# A nanobody against the strand face of a DUF1971 protein

The surface covered by this nanobody was a face of β-strands, bordered by loops, on a DUF1971 domain-containing protein from Enterobacterales. It offered hydrophobic side chains, scattered charges and exposed backbone.

Target sequence: MHEHLRYATRSKGDKTMVTIPDYFTCHKQTPFFKRDSVPAALLSWHNTRAGVYARLSVMRGGICFTGFRGETQEIEREVIVAAGQFLVAPPQYWHKIALLTDDTCFNLDFFSDPQLHDTAE

Starting nanobody: EVQLVESGGGLVQPGGSLTLSCAASGFISSINVLAWYRQAPGKKRELVAGIRRNGSTLYMDSVKGRFTISRDNAKNSVYLQMNSLRAEDTAVYYCATIYDGGKWGFASGPKILWGQGTLVTVSS

Here is the predicted structure of the unmutated complex.
Amino acid sequence: MHEHLRYATRSKGDKTMVTIPDYFTCHKQTPFFKRDSVPAALLSWHNTRAGVYARLSVMRGGICFTGFRGETQEIEREVIVAAGQFLVAPPQYWHKIALLTDDTCFNLDFFSDPQLHDTAE
Amino acid sequence: EVQLVESGGGLVQPGGSLTLSCAASGFISSINVLAWYRQAPGKKRELVAGIRRNGSTLYMDSVKGRFTISRDNAKNSVYLQMNSLRAEDTAVYYCATIYDGGKWGFASGPKILWGQGTLVTVSS
């Protein structure tokens, strides 16, 4: 149970930390995405499955990460992820992303409990 | 912690070739992305090429077809083979990773972990 986890954020003078449990491992790595290859689902309201953390890493440009309150479309948080930074989205957190520049390039890693990785995905 | 050490820079004539190397140490299994960036005098540091642990690669248009990134997991190293070098390739080249630490995720915290850089000069 990870009720104490906090979402990563970027704002002046305000830090919120979301940590991936130490025993979780990366079970999926995406290719590098650009504007012409980013899956449309990432650009609209979505979340990850229970027990799955997503780490978004930006190589170039920037991404605006929009987090929503619960299963609503009320914006709770907007975070800018600049080149060289990453952000962790906790399981089941509703969000979307927007690419801030035409040359934005990023990738995703997905983490889960290795004892639960036996699904073929 | 991860440490990155670059080598292989030098002076080369236009049309020439160089191979850059980057040796990584520390928590190597936590490195999911390795990349080369470069910074010419008076310019911003820019992405050149990247490679994921699973072998996926990325090249900027300015170097596509001329540069090749590869990694050797047995040596914990990443390489940038630079061919058909041009004067505009002159820059300090940096090996880099987006440090994940295994525990921490935030947009404003630890940034790209950089090596010290290696100078490439392309001059006639």

All structures and outcomes here were computed, not measured. Numbering is sequential along each chain and follows no antibody scheme. Each step mutated the parent, meaning the best binder so far, and residues belong to the binder unless marked as the target's.

## CDR3 and CDR2 on the strands

The first step, I112F, replaced a CDR3 isoleucine that rested on target G84. It left the binder's predicted hold far tighter and was carried forward. The ring covered target A83 as well as G84, suggesting that a broad side chain suited this patch of small residues. Elsewhere, R53 gained a backbone hydrogen bond to target Q29, and D100 lost its salt bridge to target R55.

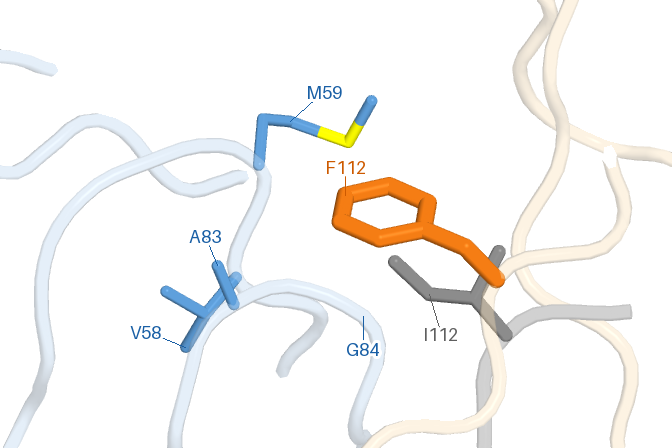
I112F near target V58, M59, A83 and G84, with the old side chain gray, the new one orange and target residues blue. Only one of the repeated predictions is pictured each time, with dashes for its possible hydrogen bonds; the text goes by what most predictions agree on, which may be fewer bonds.

R52F/S108G changed a CDR3 serine that grazed target Q85, along with a CDR2 arginine. On the target, R52 lay against Q29, F32 and N107, hydrogen-bonded to the T30 and L108 backbones, and formed a salt bridge with D109. The variant was predicted to be strongly affinity-lowering. No reliable pose emerged, plausibly because phenylalanine could supply none of those polar bonds.

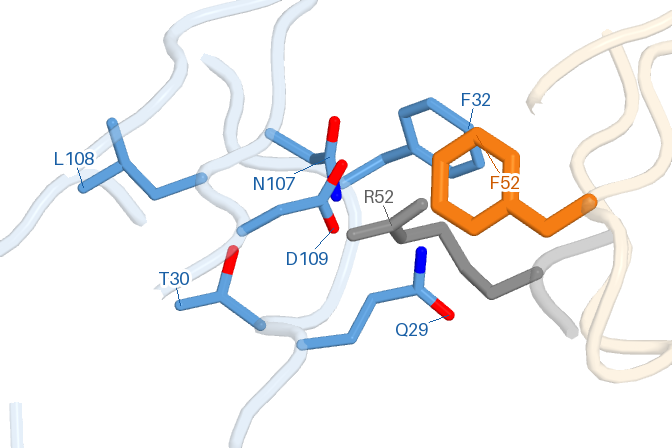
R52F with target Q29, T30, F32, N107, L108 and D109.

R52G/L58F/I98N/F112Y altered that arginine and residues touching the target at F32 and C105 (from L58), S57, G84 and F86 (from I98), and A83 and G84 (from F112). With these in place, the modelled target was engaged far worse than by the parent. In a shifted pose, F58 reached further and N98 and Y112 made new hydrogen bonds, but G52 hardly met the target. Losing the arginine's bonds may have outweighed the gains.

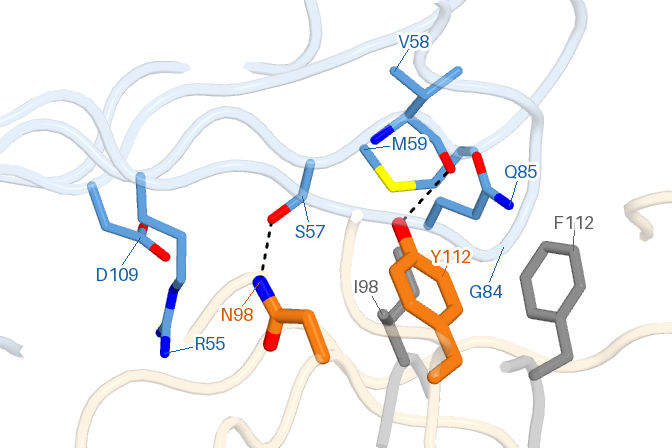
F112Y and I98N with target R55, S57, V58, M59 and G84.

D100S/W104R changed CDR3 residues that both touched target F86, with W104 also on target F111. It produced tighter predicted binding and became the parent. S100 stayed on target F86, while R104 lay against target M17 and T19. Arginine may have suited this exposed loop region, but neither mutation was tested alone.

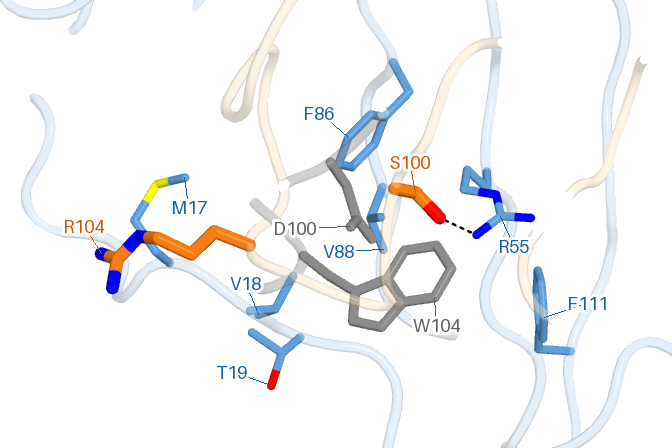
W104R and D100S with target M17, T19, F86 and F111.

## Around target F32 and M59

A35F/S108W enlarged a CDR1 alanine that brushed target M59 and a serine with no lasting contact. The computed hold became far looser than the parent's. F35 met target F32 and M59, and W108 reached target A8, but V33 left target M59 and N32 lost its hydrogen bond to target D109. The added bulk probably displaced useful contacts.

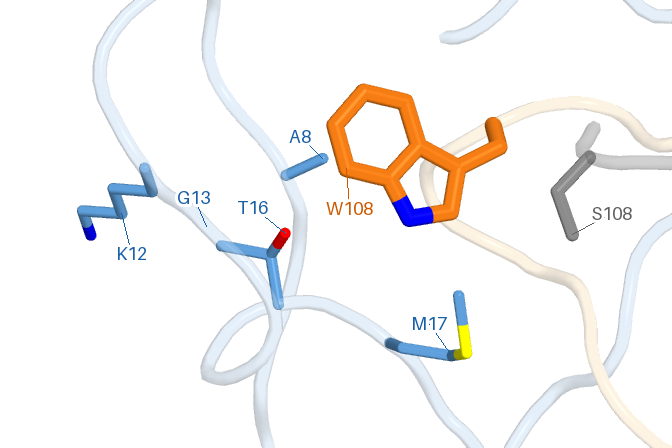
S108W with target A8, K12, G13, T16 and M17.

In R53Q/F112Q, the old arginine had bonded through its backbone to target Q29, and the ring had covered target M59, A83 and G84. The prediction classed this variant as strongly affinity-lowering. Q53 only skimmed target Q29, and Q112 kept just target G84. Lost hydrophobic packing was a likely cause, although position 53 may have contributed.

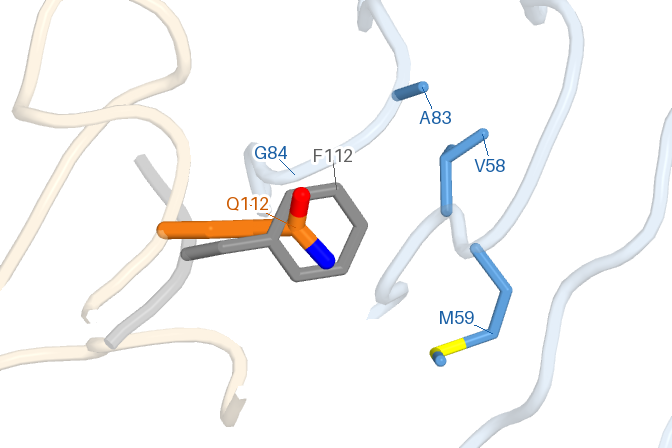
F112Q with target V58, M59, A83 and G84.

A35W/G50W put tryptophans where small residues had lightly touched target M59 and F32, respectively. Predicted engagement was far worse than with the parent. The binder could not be placed with confidence, perhaps because there was no room for such large rings.

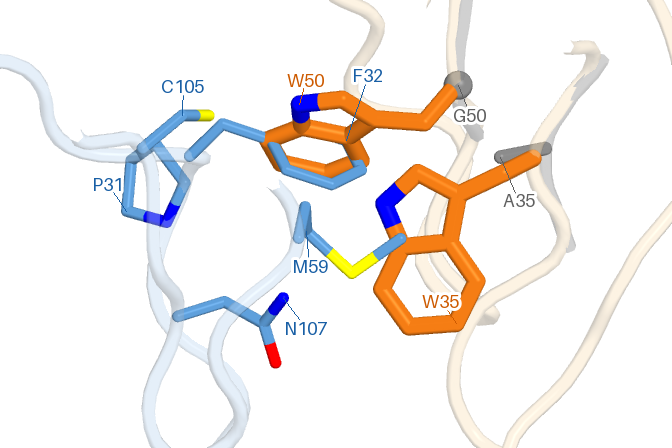
G50W and A35W laid onto the parent's pose, with target P31, F32, M59, C105 and N107.

## The CDRs and the bordering loops

S108G alone removed a side chain that had no stable partner on the target. It produced essentially unaltered predicted binding, and the parent was kept. Glycine found no partner either. Although the parent had since changed, this pointed to R52F as the damaging half of R52F/S108G.

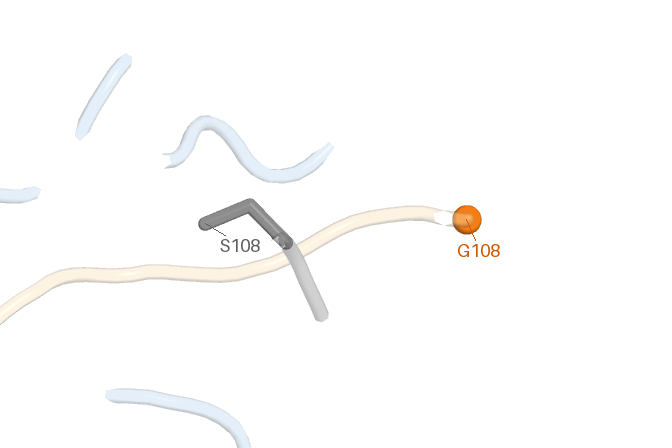
S108G, with the parent laid onto the new pose and no target residue close enough to draw.

R53K/R104K exchanged the arginine bonded to target Q29 and the one lying on target M17 and T19. The modelled hold stayed about as it was. K53 retained the bond, understandably for one made through the backbone. K104 made only glancing contacts, suggesting that close packing there mattered little.

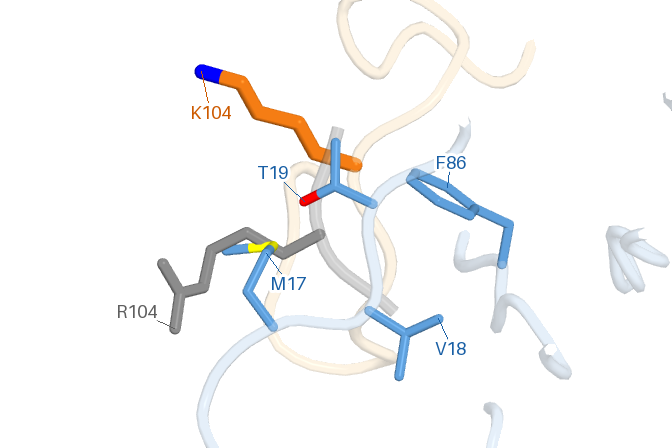
R104K with target M17, V18, T19 and F86.

K103R replaced a CDR3 lysine that skimmed target V18, T19, I20 and V88. The variant was predicted to be affinity-preserving and was not retained. R103 lay against target I20 and D22 and hydrogen-bonded to the target backbone at I20, P21 and F24, while R52 lost its bond to target L108. The extra contacts brought no evident net gain.

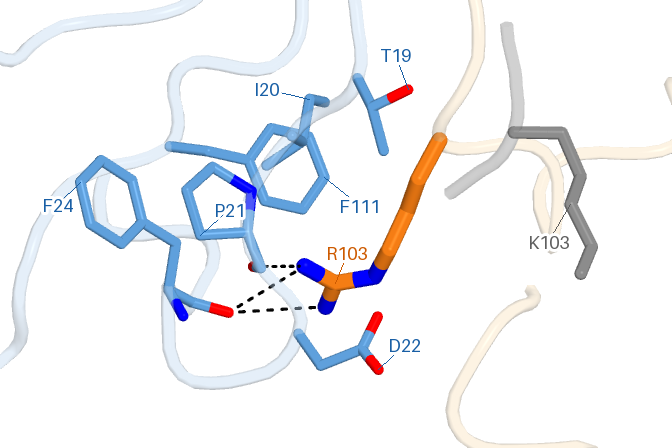
K103R with target I20, P21, D22 and F24.

N32G/S100V changed a CDR1 asparagine hydrogen-bonded to target D109 and the serine on target F86. In the model, the target was engaged about as well as by the parent. G32 grazed target Q29 and V100 rested on target R55, so the asparagine's bond seemed dispensable or compensated.

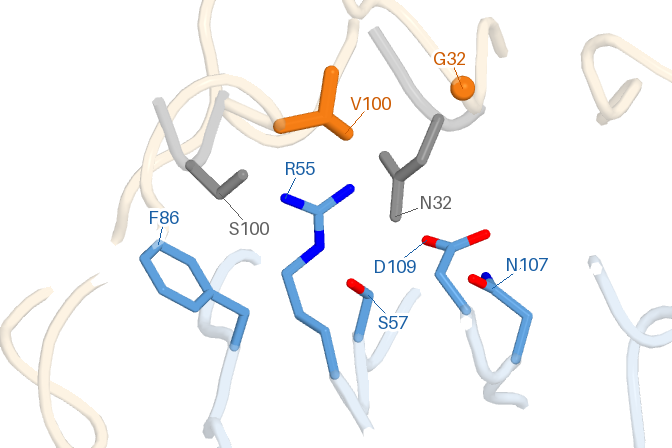
N32G and S100V with target R55, F86 and D109.

R52Y/S108R replaced the arginine paired with target D109 and the serine that lacked a steady contact. It produced far weaker predicted binding. No dependable pose was found. As with phenylalanine, a neutral ring apparently could not stand in for R52.

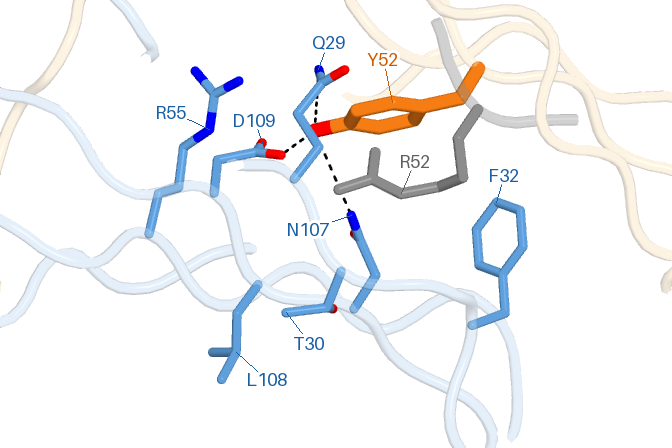
R52Y with target T30, F32, N107, L108 and D109.

## The target F86 strand and the D109 site

L58I/G101R/G109I/P110S changed the leucine on target F32, K34 and C105, two CDR3 glycines without lasting contacts, and a proline that brushed target G84. It left the predicted hold tighter, and all four mutations were carried forward.

The pose shifted, with I58 keeping the leucine's partners. R101 met target D22 and bonded to the target backbone at P21 and F24, while I109 covered target V79, V81 and Q85. S110 formed a backbone-to-backbone hydrogen bond with target F86, possibly because serine has the amide hydrogen that proline lacks. The new CDR3 contacts offered a plausible explanation, but no single mutation could be credited.

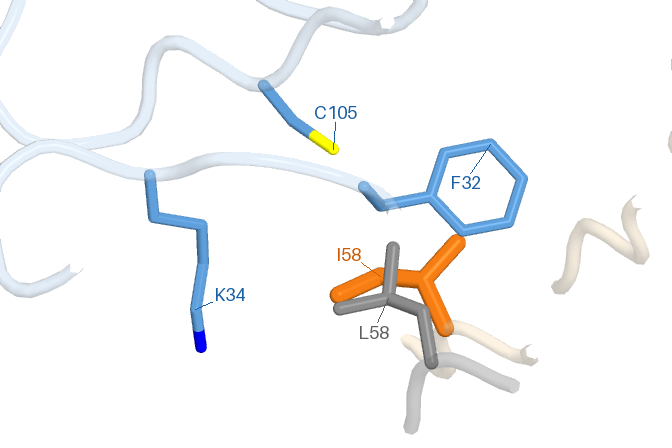
L58I with target F32, K34 and C105.

N32F/G50V/R52E/I109L altered the asparagine on target Q29 and D109, the glycine beside target F32, the salt-bridging arginine, and the isoleucine on target V79, V81 and Q85. The variant was computed to be strongly affinity-lowering. Binder F32 lay on target C26 and F111, V50 pressed on target F32, and L109 kept the same partners. E52 put a negative charge near target D109, so repulsion probably contributed.

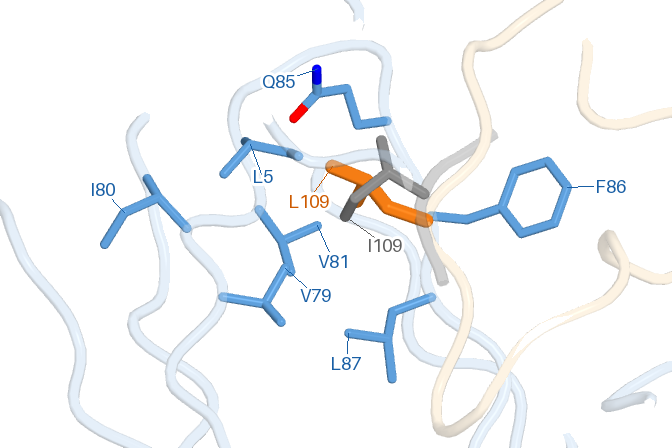
I109L with target V79, V81, Q85 and their neighbours.

R52N/N54L/S110L/F112H changed the same arginine, an asparagine grazing target Q29, and the residues backbone-bonded to target F86 and G84. With these in place, predicted engagement was far worse than the parent's. The pose moved, and N52 kept target T30 and F32 but had no salt bridge. L54 still only grazed, L110 lost the backbone bond, and H112 touched only target G84. Losses on both sides of the interface may have added up.

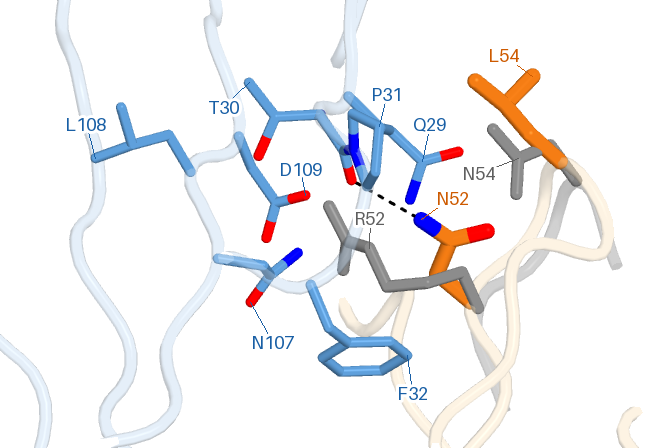
R52N and N54L with target Q29, T30, F32 and D109.

R52Q/G102D replaced the arginine at target D109 and a glycine in faint contact with target F86. It produced weaker predicted binding. Q52 bonded to the target T30 backbone and lay on target P31 and F32, while D102 rested on target F86. Glutamine seemed to do part of the arginine's job without supplying its charge, though G102D may also have mattered.

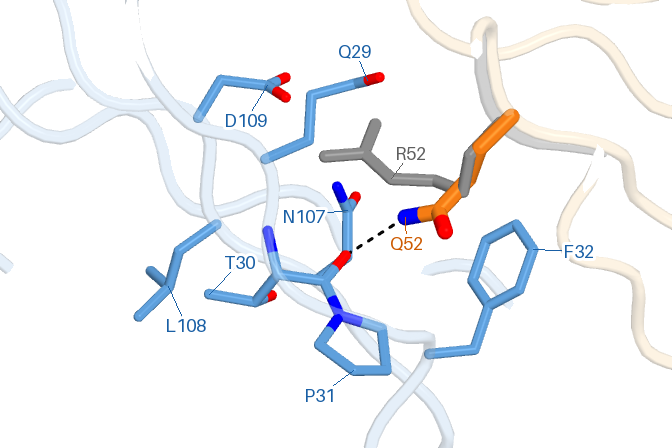
R52Q with target T30, P31, F32 and D109.

## CDR3 beside target T19

K103T shortened a lysine that now only brushed target T19. It left the computed hold about as it was, and the parent stayed. T103 skimmed target M17, V18 and T19, suggesting little need for a charge here.

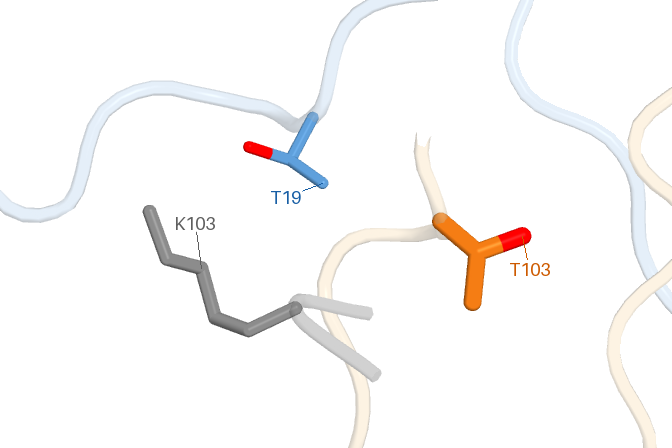
K103T beside target T19, with the parent laid onto the new pose.

K103R changed that same lightly touching lysine. The variant was again predicted to be affinity-preserving. R103 merely grazed target T19 and did not regain its earlier loop bonds, perhaps because R101 now occupied that site.

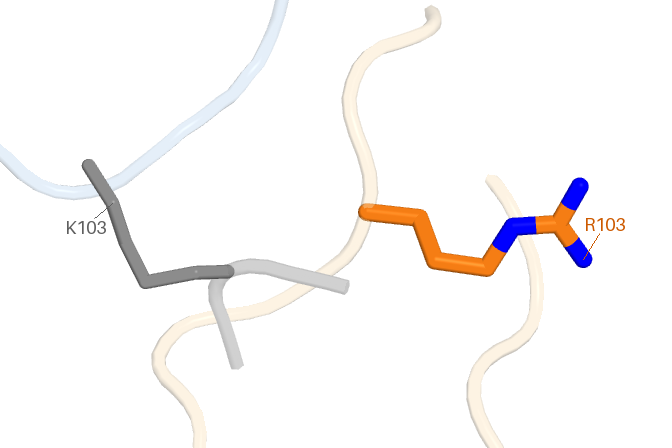
K103R, with the parent laid onto the new pose and no target residue near enough to draw.

## The whole interface

The best design carried L58I/D100S/G101R/W104R/G109I/P110S/I112F. It was predicted to bind far better than the starting nanobody, with a confidently modelled interface.

Final nanobody: EVQLVESGGGLVQPGGSLTLSCAASGFISSINVLAWYRQAPGKKRELVAGIRRNGSTIYMDSVKGRFTISRDNAKNSVYLQMNSLRAEDTAVYYCATIYSRGKRGFASISKFLWGQGTLVTVSS

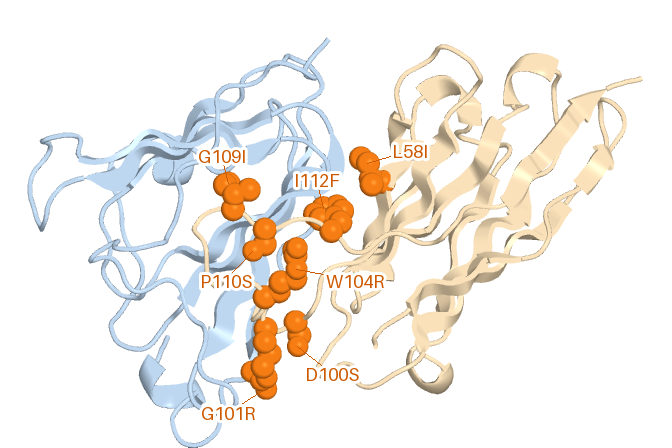
The final complex, with the target pale blue, the binder pale orange and side chains that differ from the start as orange spheres.

The predictions favored arginine at binder position 52, where it could pair with target D109, bond to nearby backbone and lie on target F32. Every variant that replaced it fared worse, although each carried other mutations. They also favored phenylalanine at 112 over target G84, the only gain isolated to one mutation. V33, L47 and I58 supplied hydrophobic cover around target F32 and M59, and Y37 bonded to the target M59 backbone.

In CDR3, the favored combination had arginine at 101 toward the target D22 loop, an aliphatic residue at 109 on target V79 and V81, and serine at 110 bonded to the target F86 backbone. S100 and R104 were favored as a pair, while position 103 tolerated each change tried. The predictions argued against variants with large rings at 35, with or without one at 50, and against those that traded F112 for a more polar residue or gave up the bonds of R52 for contacts elsewhere.